Antibody variants against the chaperone modulatory protein CbpM

The target was the chaperone modulatory protein CbpM, from Gammaproteobacteria: MTPVLIELTIEEFTQATDLSRDSLMQMVEEGILVPGQKSGQWRFQAQLVARARRASRLHRDLGIDWSGIALALELLDELEQTRRENRRLRQRLGRFLED

The starting antibody Fv had heavy (H:) and light (L:) chains, each numbered sequentially: VH: EVQLVQSGAEVKKPGESLKISCKGSGYTSNLYSIGWVRQMPGKGLEWMGDISMYSLAIYYSEKFKVQVTISADKSISTAYLQWSSLKASDTAMYYCARTHILGWSDDIYWGQGTLVTVSS VL: DIVMTQTPLSLSVTPGQPASISCRSSQSLLYSNGSNLLHWYLQKPGQSPQLLIYEGSNRFEGVPDRFSGSGSGTDFTLKISRVEAEDVGVYYCMQNFSDTRTFGQGTKVEIK

Folding the sequences together gives this model.
Amino acid sequence: MTPVLIELTIEEFTQATDLSRDSLMQMVEEGILVPGQKSGQWRFQAQLVARARRASRLHRDLGIDWSGIALALELLDELEQTRRENRRLRQRLGRFLED
Amino acid sequence: EVQLVQSGAEVKKPGESLKISCKGSGYTSNLYSIGWVRQMPGKGLEWMGDISMYSLAIYYSEKFKVQVTISADKSISTAYLQWSSLKASDTAMYYCARTHILGWSDDIYWGQGTLVTVSS
Amino acid sequence: DIVMTQTPLSLSVTPGQPASISCRSSQSLLYSNGSNLLHWYLQKPGQSPQLLIYEGSNRFEGVPDRFSGSGSGTDFTLKISRVEAEDVGVYYCMQNFSDTRTFGQGTKVEIK
Repeated sequence: MTPVLIELTIEEFTQATDLSRDSLMQMVEEGILVPGQKSGQWRFQAQLVARARRASRLHRDLGIDWSGIALALELLDELEQTRRENRRLRQRLGRFLED
Repeated sequence: EVQLVQSGAEVKKPGESLKISCKGSGYTSNLYSIGWVRQMPGKGLEWMGDISMYSLAIYYSEKFKVQVTISADKSISTAYLQWSSLKASDTAMYYCARTHILGWSDDIYWGQGTLVTVSS
Repeated sequence: DIVMTQTPLSLSVTPGQPASISCRSSQSLLYSNGSNLLHWYLQKPGQSPQLLIYEGSNRFEGVPDRFSGSGSGTDFTLKISRVEAEDVGVYYCMQNFSDTRTFGQGTKVEIK
């Protein structure tokens, strides 16, 4: 059993996401990705791979700059939480109203 | 009311070209993508790729990126799937599906399918 | 690509009895916001696919409560508490966690 690698160097993260280093640096600069540091080098949690790829796809599909994508992701985080709460409340209300 | 209407069934010979269409209506926002899904006879579903109806950016799954061309005409809310040279193995049902660009998993609509038959 | 593996591939069920379909992914589908990007579709004979369950466990609007989804990460289950004649068709799991969406092989459900 190999050790679980939960943190990636920038080189490993670039390979895992198949994104340009320049795009990834822009994502860090805009706060889309928030890596840790170890020995003076950035370390990316592996779970950030999916966030980086989502950001890249939105950048392509919306055709807006990285600062716009950073804002969109912040709004999406809040909206997705609100949508989950709405679904939960509707399920409780629907159960009540069916009575 | 969101609807996706696909072009009619096609019967073709190997080597011929083909372009099928998927036209959306009943929706005013352009924040969606049109994806194409292949279903070979008696087989499962395969997502081929999609196109943003907002930016026209295209994504191809690795398997299909050299086999087909995806395109769109935003002015008529229509996406296209195109082959330059059909093979018998392209015989399948092809669905289009509308998905939300922001990734809402419950915001999806399907076309009725276009049957493509390629035989001598 | 993320490989989605369904079991069983075929299921013959007596009306009114439960059915259970398993889906396993080659990697975790748990997104950073806590959602599992795994969805269940039903394709009835001669029809387009229709969404049943999204994000692991949420029933799509209009889907009867006899359908339920569970699981997280790599292992997911669709259950039908009491199979009815209208439930016949092929059930697919699908992930949109990666850029390349992939489906399971499908599980054909029949009434015996």

Every structure and binding outcome here was predicted by computer, and none was measured.

The first trial made the mutation H:S55→W in CDR-H2. The serine had rested against the target's D61 and hydrogen-bonded to the backbone of R60 and D61. Predicted affinity fell, and the starting design remained the current lead. The variant could not be placed reliably, but a rigid indole may have been too bulky so near the target's backbone.

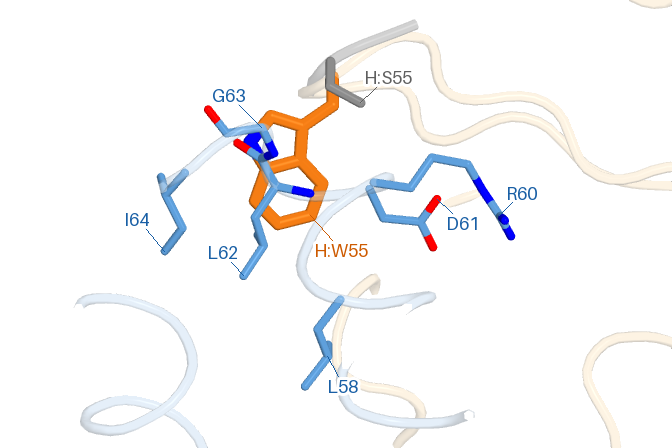
H:S55→W overlaid on the earlier pose, with the old side chain gray, the new one orange and target residues, including R60 and D61, blue. The close-ups each come from a single predicted structure, whose polar contacts are dashed; only those that persist from model to model count as bonds in the text.

The second trial, H:W104→N, replaced a CDR-H3 tryptophan that lay across the target's L76, L79, E80 and R83. This was predicted to impair binding and was dropped. No dependable structure emerged, although a small polar amide would probably cover that helical surface poorly.

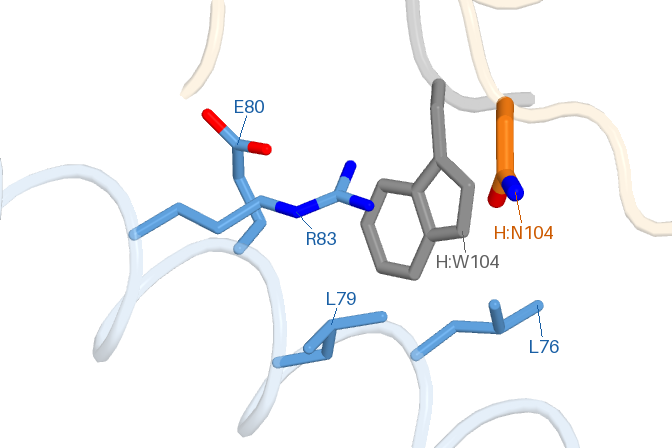
H:W104→N beside target L76, L79, E80 and R83.

In the third trial, L:F97→S removed a CDR-L3 ring that leaned on the target's A50. Predicted affinity rose, and the variant became the current lead. The serine only grazed A50 and R53, but CDR-L1 gained contacts: L:Q27 hydrogen-bonded to R53, L:L30 met Q47, and L:S32 met R51. The ring may have been holding the neighboring loop off the target.

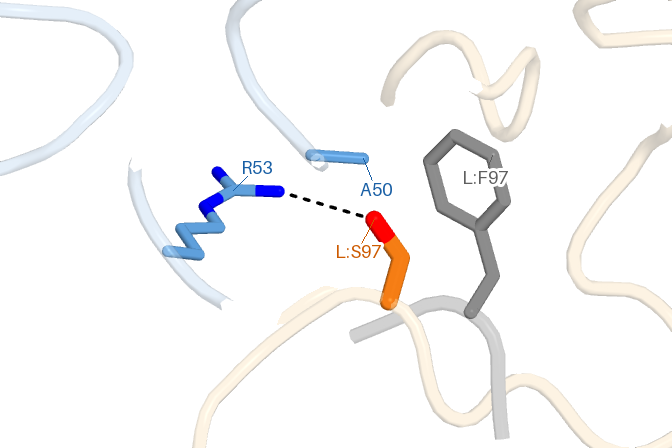
L:F97→S with target A50 and R53.

The fourth trial, L:Y54→R, changed a framework tyrosine that hydrogen-bonded to the target's R87. The mutation was expected to enhance affinity and was kept. It put two positive charges close together, so the local chemistry did not explain the gain. Elsewhere, H:Y54 reached D61, H:L102 reached L58 and H:W104 reached the target's R54, while H:W104 left L79 and hydrogen bonds from H:S55 to D61 and H:L102 to R54 disappeared.

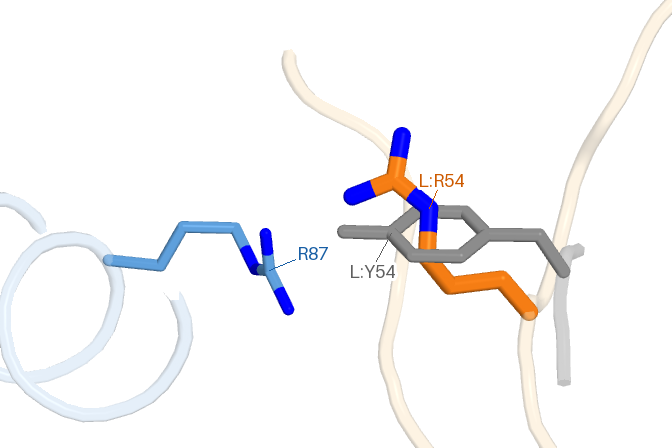
L:Y54→R next to target R87.

The fifth trial combined H:S55→R, L:Y31→W and L:R54→G. The serine had touched D61, the CDR-L1 tyrosine had covered the target's A50, R51 and R54, and the arginine had sat near R87. Together they lowered predicted affinity, and none was retained. H:R55 stretched along D61, L62 and G63, L:W31 kept R51 and R54 but lost A50, and L:G54 had no stable partner. A poorer fit in CDR-L1 was one possible cause, but this trial could not separate the three.

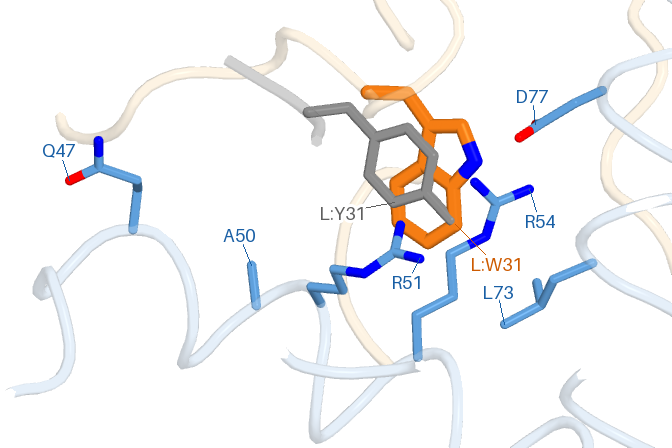
L:Y31→W among target residues including A50, R51 and R54.

The sixth trial tried L:S97→L, where the serine's backbone now hydrogen-bonded to R53. Predicted affinity hardly moved, so serine stayed. Leucine touched A50 and L:D99 gained a salt bridge to R53, while L:L30 lost Q47. The position apparently had room for a medium hydrophobic side chain, even though phenylalanine had fared less well.

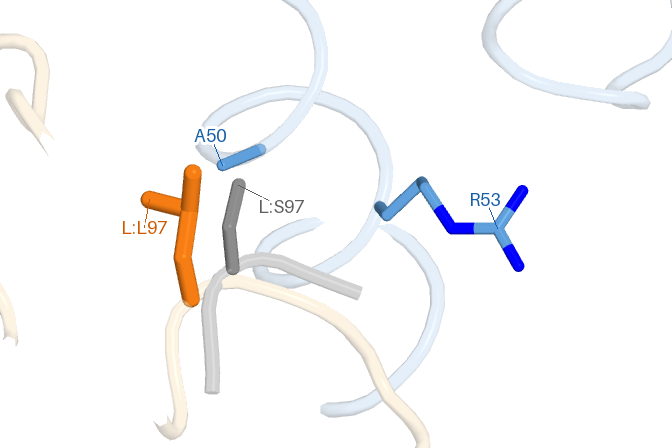
L:S97→L with target A50 and R53.

In the seventh trial, L:D99→W replaced a CDR-L3 aspartate that only brushed R53 and R57 in the current lead. Binding was predicted to be much the same, and the mutation was set aside. The tryptophan lay against the target's L19, R53, S56 and R57, hydrogen-bonded to the backbone of T17, and used its own backbone to bond to R57. A broader footprint was not enough to improve the prediction.

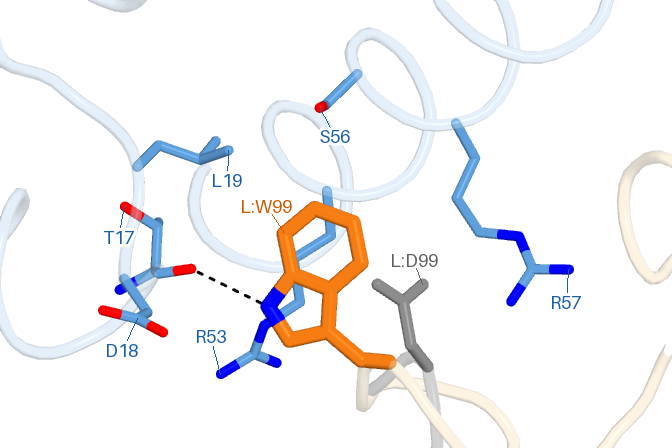
L:D99→W near target T17, L19, R53, S56 and R57.

The eighth trial brought together H:D50→R, H:S55→V and H:L102→F. The CDR-H2 aspartate had formed a salt bridge with R57, the serine had touched D61, and the CDR-H3 leucine had nestled against L58 and L76. Predicted affinity fell sharply, and the current lead stood. There was no trustworthy pose to inspect. Reversing a charge opposite R57 was a plausible cause, though it was never tested alone.

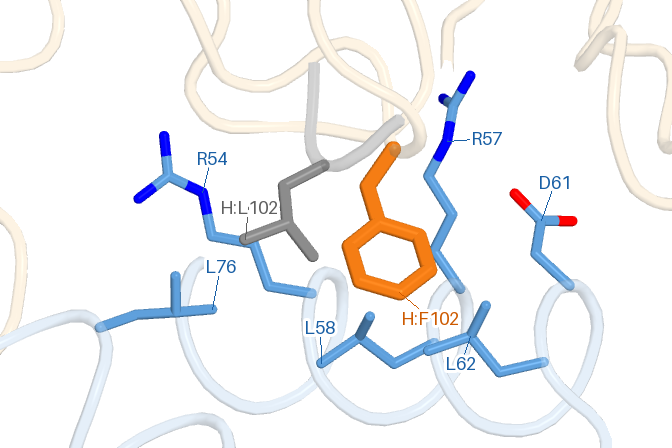
H:L102→F overlaid on the earlier pose, near target R57, L58 and L76.

The ninth trial, H:L102→V, shortened that same leucine on L58 and L76. Predicted affinity was essentially unchanged, and leucine was retained. Valine still reached both target leucines, which suggested that either aliphatic side chain could serve this greasy patch.

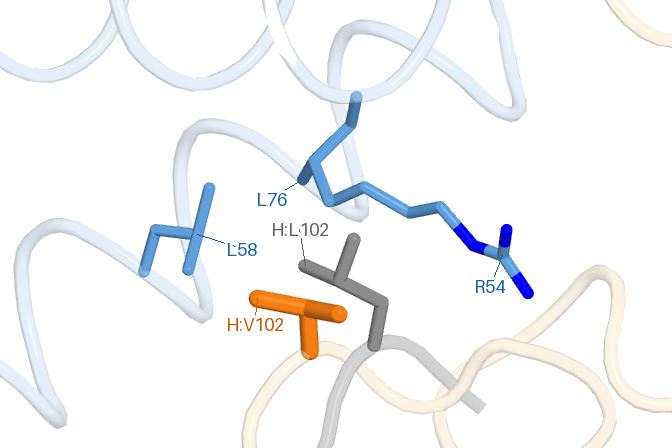
H:L102→V with target R54, L58 and L76.

The tenth trial made H:S55→R alone, at the serine resting on D61. Expected affinity stayed about level, and the current lead was unchanged. Arginine again ran along D61, L62 and G63, perhaps bending to fit where tryptophan could not. The fifth trial's loss therefore probably came from its light-chain mutations or from the combination.

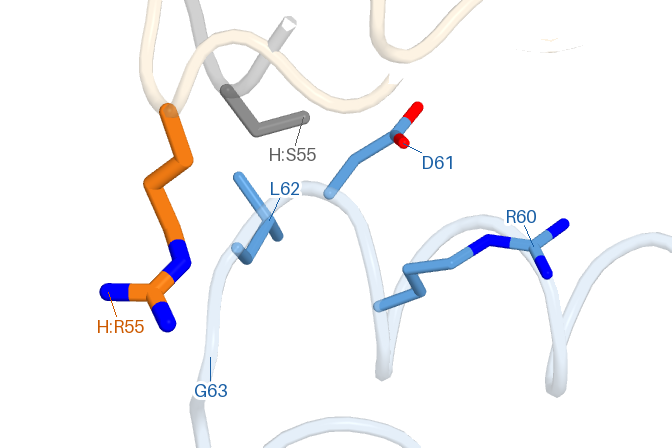
H:S55→R beside target R60, D61, L62 and G63.

The eleventh trial introduced H:W104→Y, L:Y31→L, L:N96→D and L:S98→W. On the target, the tryptophan had touched R54 and L76, the tyrosine had covered A50, R51 and R54, and the two CDR-L3 residues had skimmed R54 and R53, respectively. The set was predicted to impair binding severely and was discarded. H:Y104 contacted E80 and R83 instead, L:L31 kept only A50, L:D96 made no lasting contact, and L:W98 lay against R54 and R57. H:L102 also lost L58. Shrinking two aromatic anchors at once may have cost more than the new tryptophan supplied.

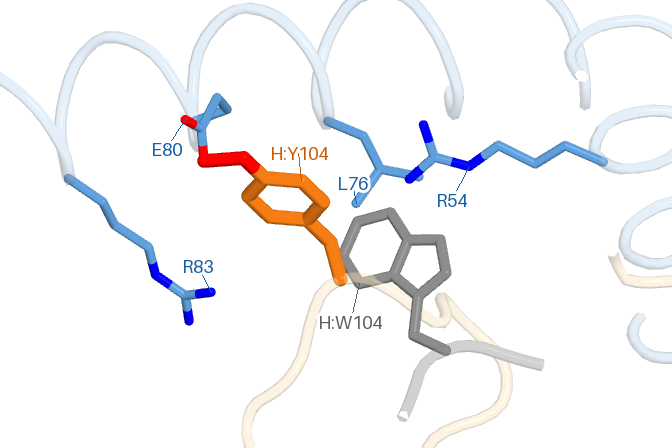
H:W104→Y with target R54, L76, E80 and R83, the old binder overlaid on the new pose.

The twelfth trial joined H:Y54→R, H:S55→I and H:L102→F. The CDR-H2 tyrosine had lain on D61 and L62, the serine on D61, and the leucine on L58 and L76. Predicted affinity rose, and all three entered the current lead. H:R54 had no consistent contact, but H:I55 covered D61 and L62, H:F102 pressed against R57 and L58, and H:W104 also reached L58. Isoleucine may have taken over the tyrosine's role while the aromatic rings enclosed L58. Phenylalanine had also been present in the eighth trial, so its companions evidently mattered.

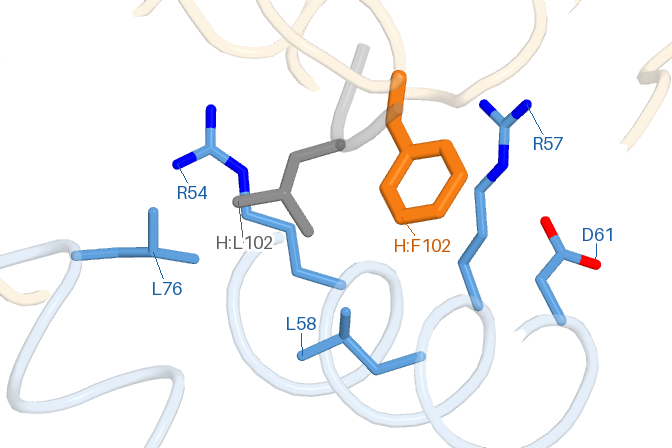
H:L102→F among target R54, R57, L58, D61 and L76.

The thirteenth trial, H:F102→L, took away only the ring that touched R57 and L58. This was expected to reduce affinity greatly, so phenylalanine stayed. Leucine held only L58, and H:W104 lost its own contact there. The ring thus mattered in this background, probably by filling more space against the helix and supporting the nearby tryptophan.

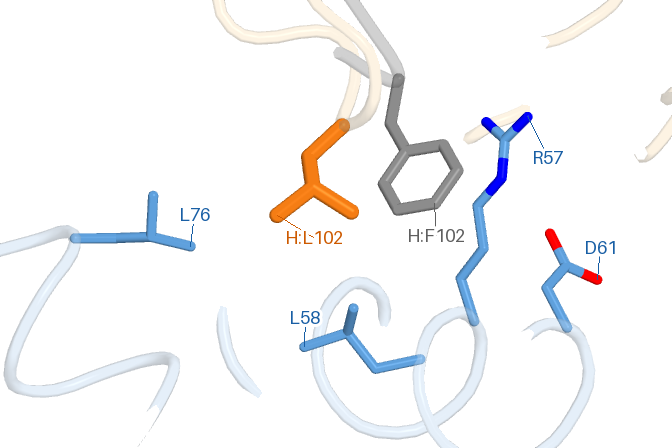
H:F102→L with target R57, L58, D61 and L76.

In the fourteenth trial, L:R54→Y restored the framework tyrosine where arginine lay against R87. Predicted binding was about the same, and the current lead kept its arginine. Tyrosine also rested on R87, and the pose shifted, bringing H:A57 and H:Y59 onto R60. Arginine's earlier advantage seemed to depend on the rest of the design.

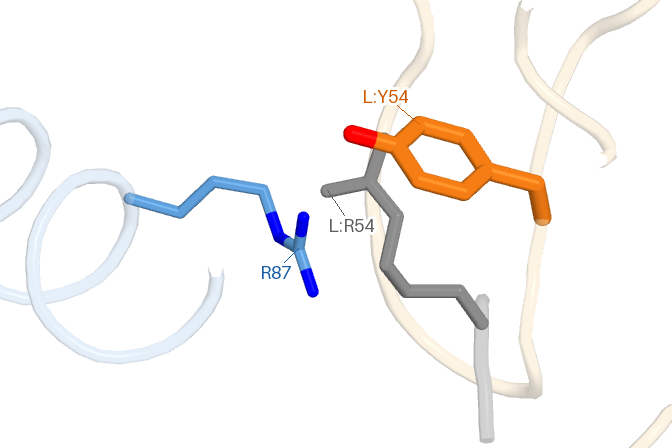
L:R54→Y next to target R87.

The fifteenth trial combined H:R54→Y, H:I55→N, L:R54→Y and L:T100→P. H:I55 had covered D61 and L62 and L:R54 had touched R87, while H:R54 and the CDR-L3 threonine had no steady partners. The combination was predicted to improve binding and became the current lead. H:Y54 returned to L62, and H:N55 hydrogen-bonded to the backbone of R60 and D61. L:Y54 scarcely reached R87, and L:P100 made no stable contact. As the pose shifted, H:D50 moved its salt bridge from R57 to R60, coming close to the like-charged D61. The asparagine's amide plausibly suited the exposed backbone near the helix end, but no single mutation could be credited.

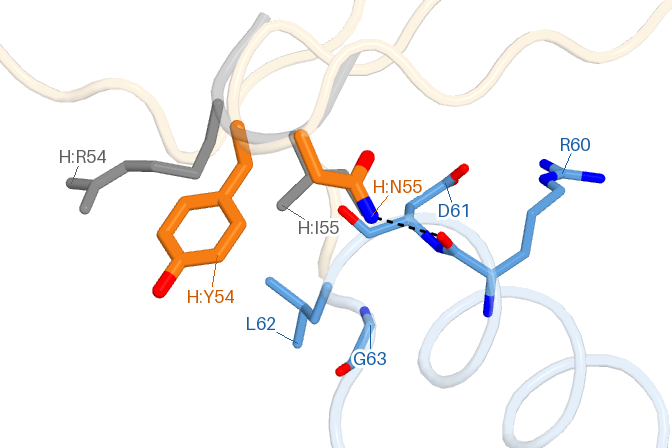
H:I55→N and H:R54→Y with target R60 through G63, the old binder overlaid on the new pose.

That variant was the best overall, with predicted affinity far above the start. It carried H:S55→N, H:L102→F, L:F97→S and L:T100→P, and its interface was modelled with confidence.

Its sequence was: VH: EVQLVQSGAEVKKPGESLKISCKGSGYTSNLYSIGWVRQMPGKGLEWMGDISMYNLAIYYSEKFKVQVTISADKSISTAYLQWSSLKASDTAMYYCARTHIFGWSDDIYWGQGTLVTVSS VL: DIVMTQTPLSLSVTPGQPASISCRSSQSLLYSNGSNLLHWYLQKPGQSPQLLIYEGSNRFEGVPDRFSGSGSGTDFTLKISRVEAEDVGVYYCMQNSSDPRTFGQGTKVEIK

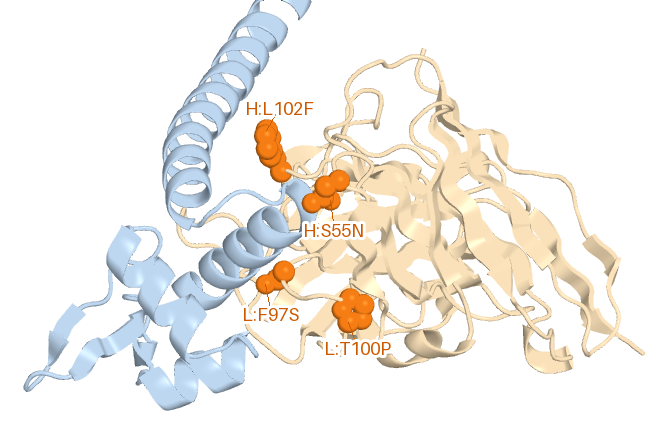
The final complex, with the target pale blue, the binder pale orange and side chains that differ from the start as orange spheres.

Overall, the predictions favored large aromatics in CDR-H3 against CbpM's helical leucines: phenylalanine at H:102, near L58 or L76 depending on the pose, and tryptophan at H:104, across L76, L79, E80 and R83. The best design surrounded these with tyrosine at L:31 over A50, R51 and R54, a small hydrogen-bonding residue at H:55 beside the R60 and D61 backbone, and aspartates at H:50 and H:106 facing target arginines, although those choices were less directly tested. Serine or leucine suited L:97, while L:54 showed no consistent preference. The predictions argued against phenylalanine at L:97, tryptophan at H:55 and a small polar residue at H:104, and more tentatively against a positive charge at H:50 or replacing L:Y31.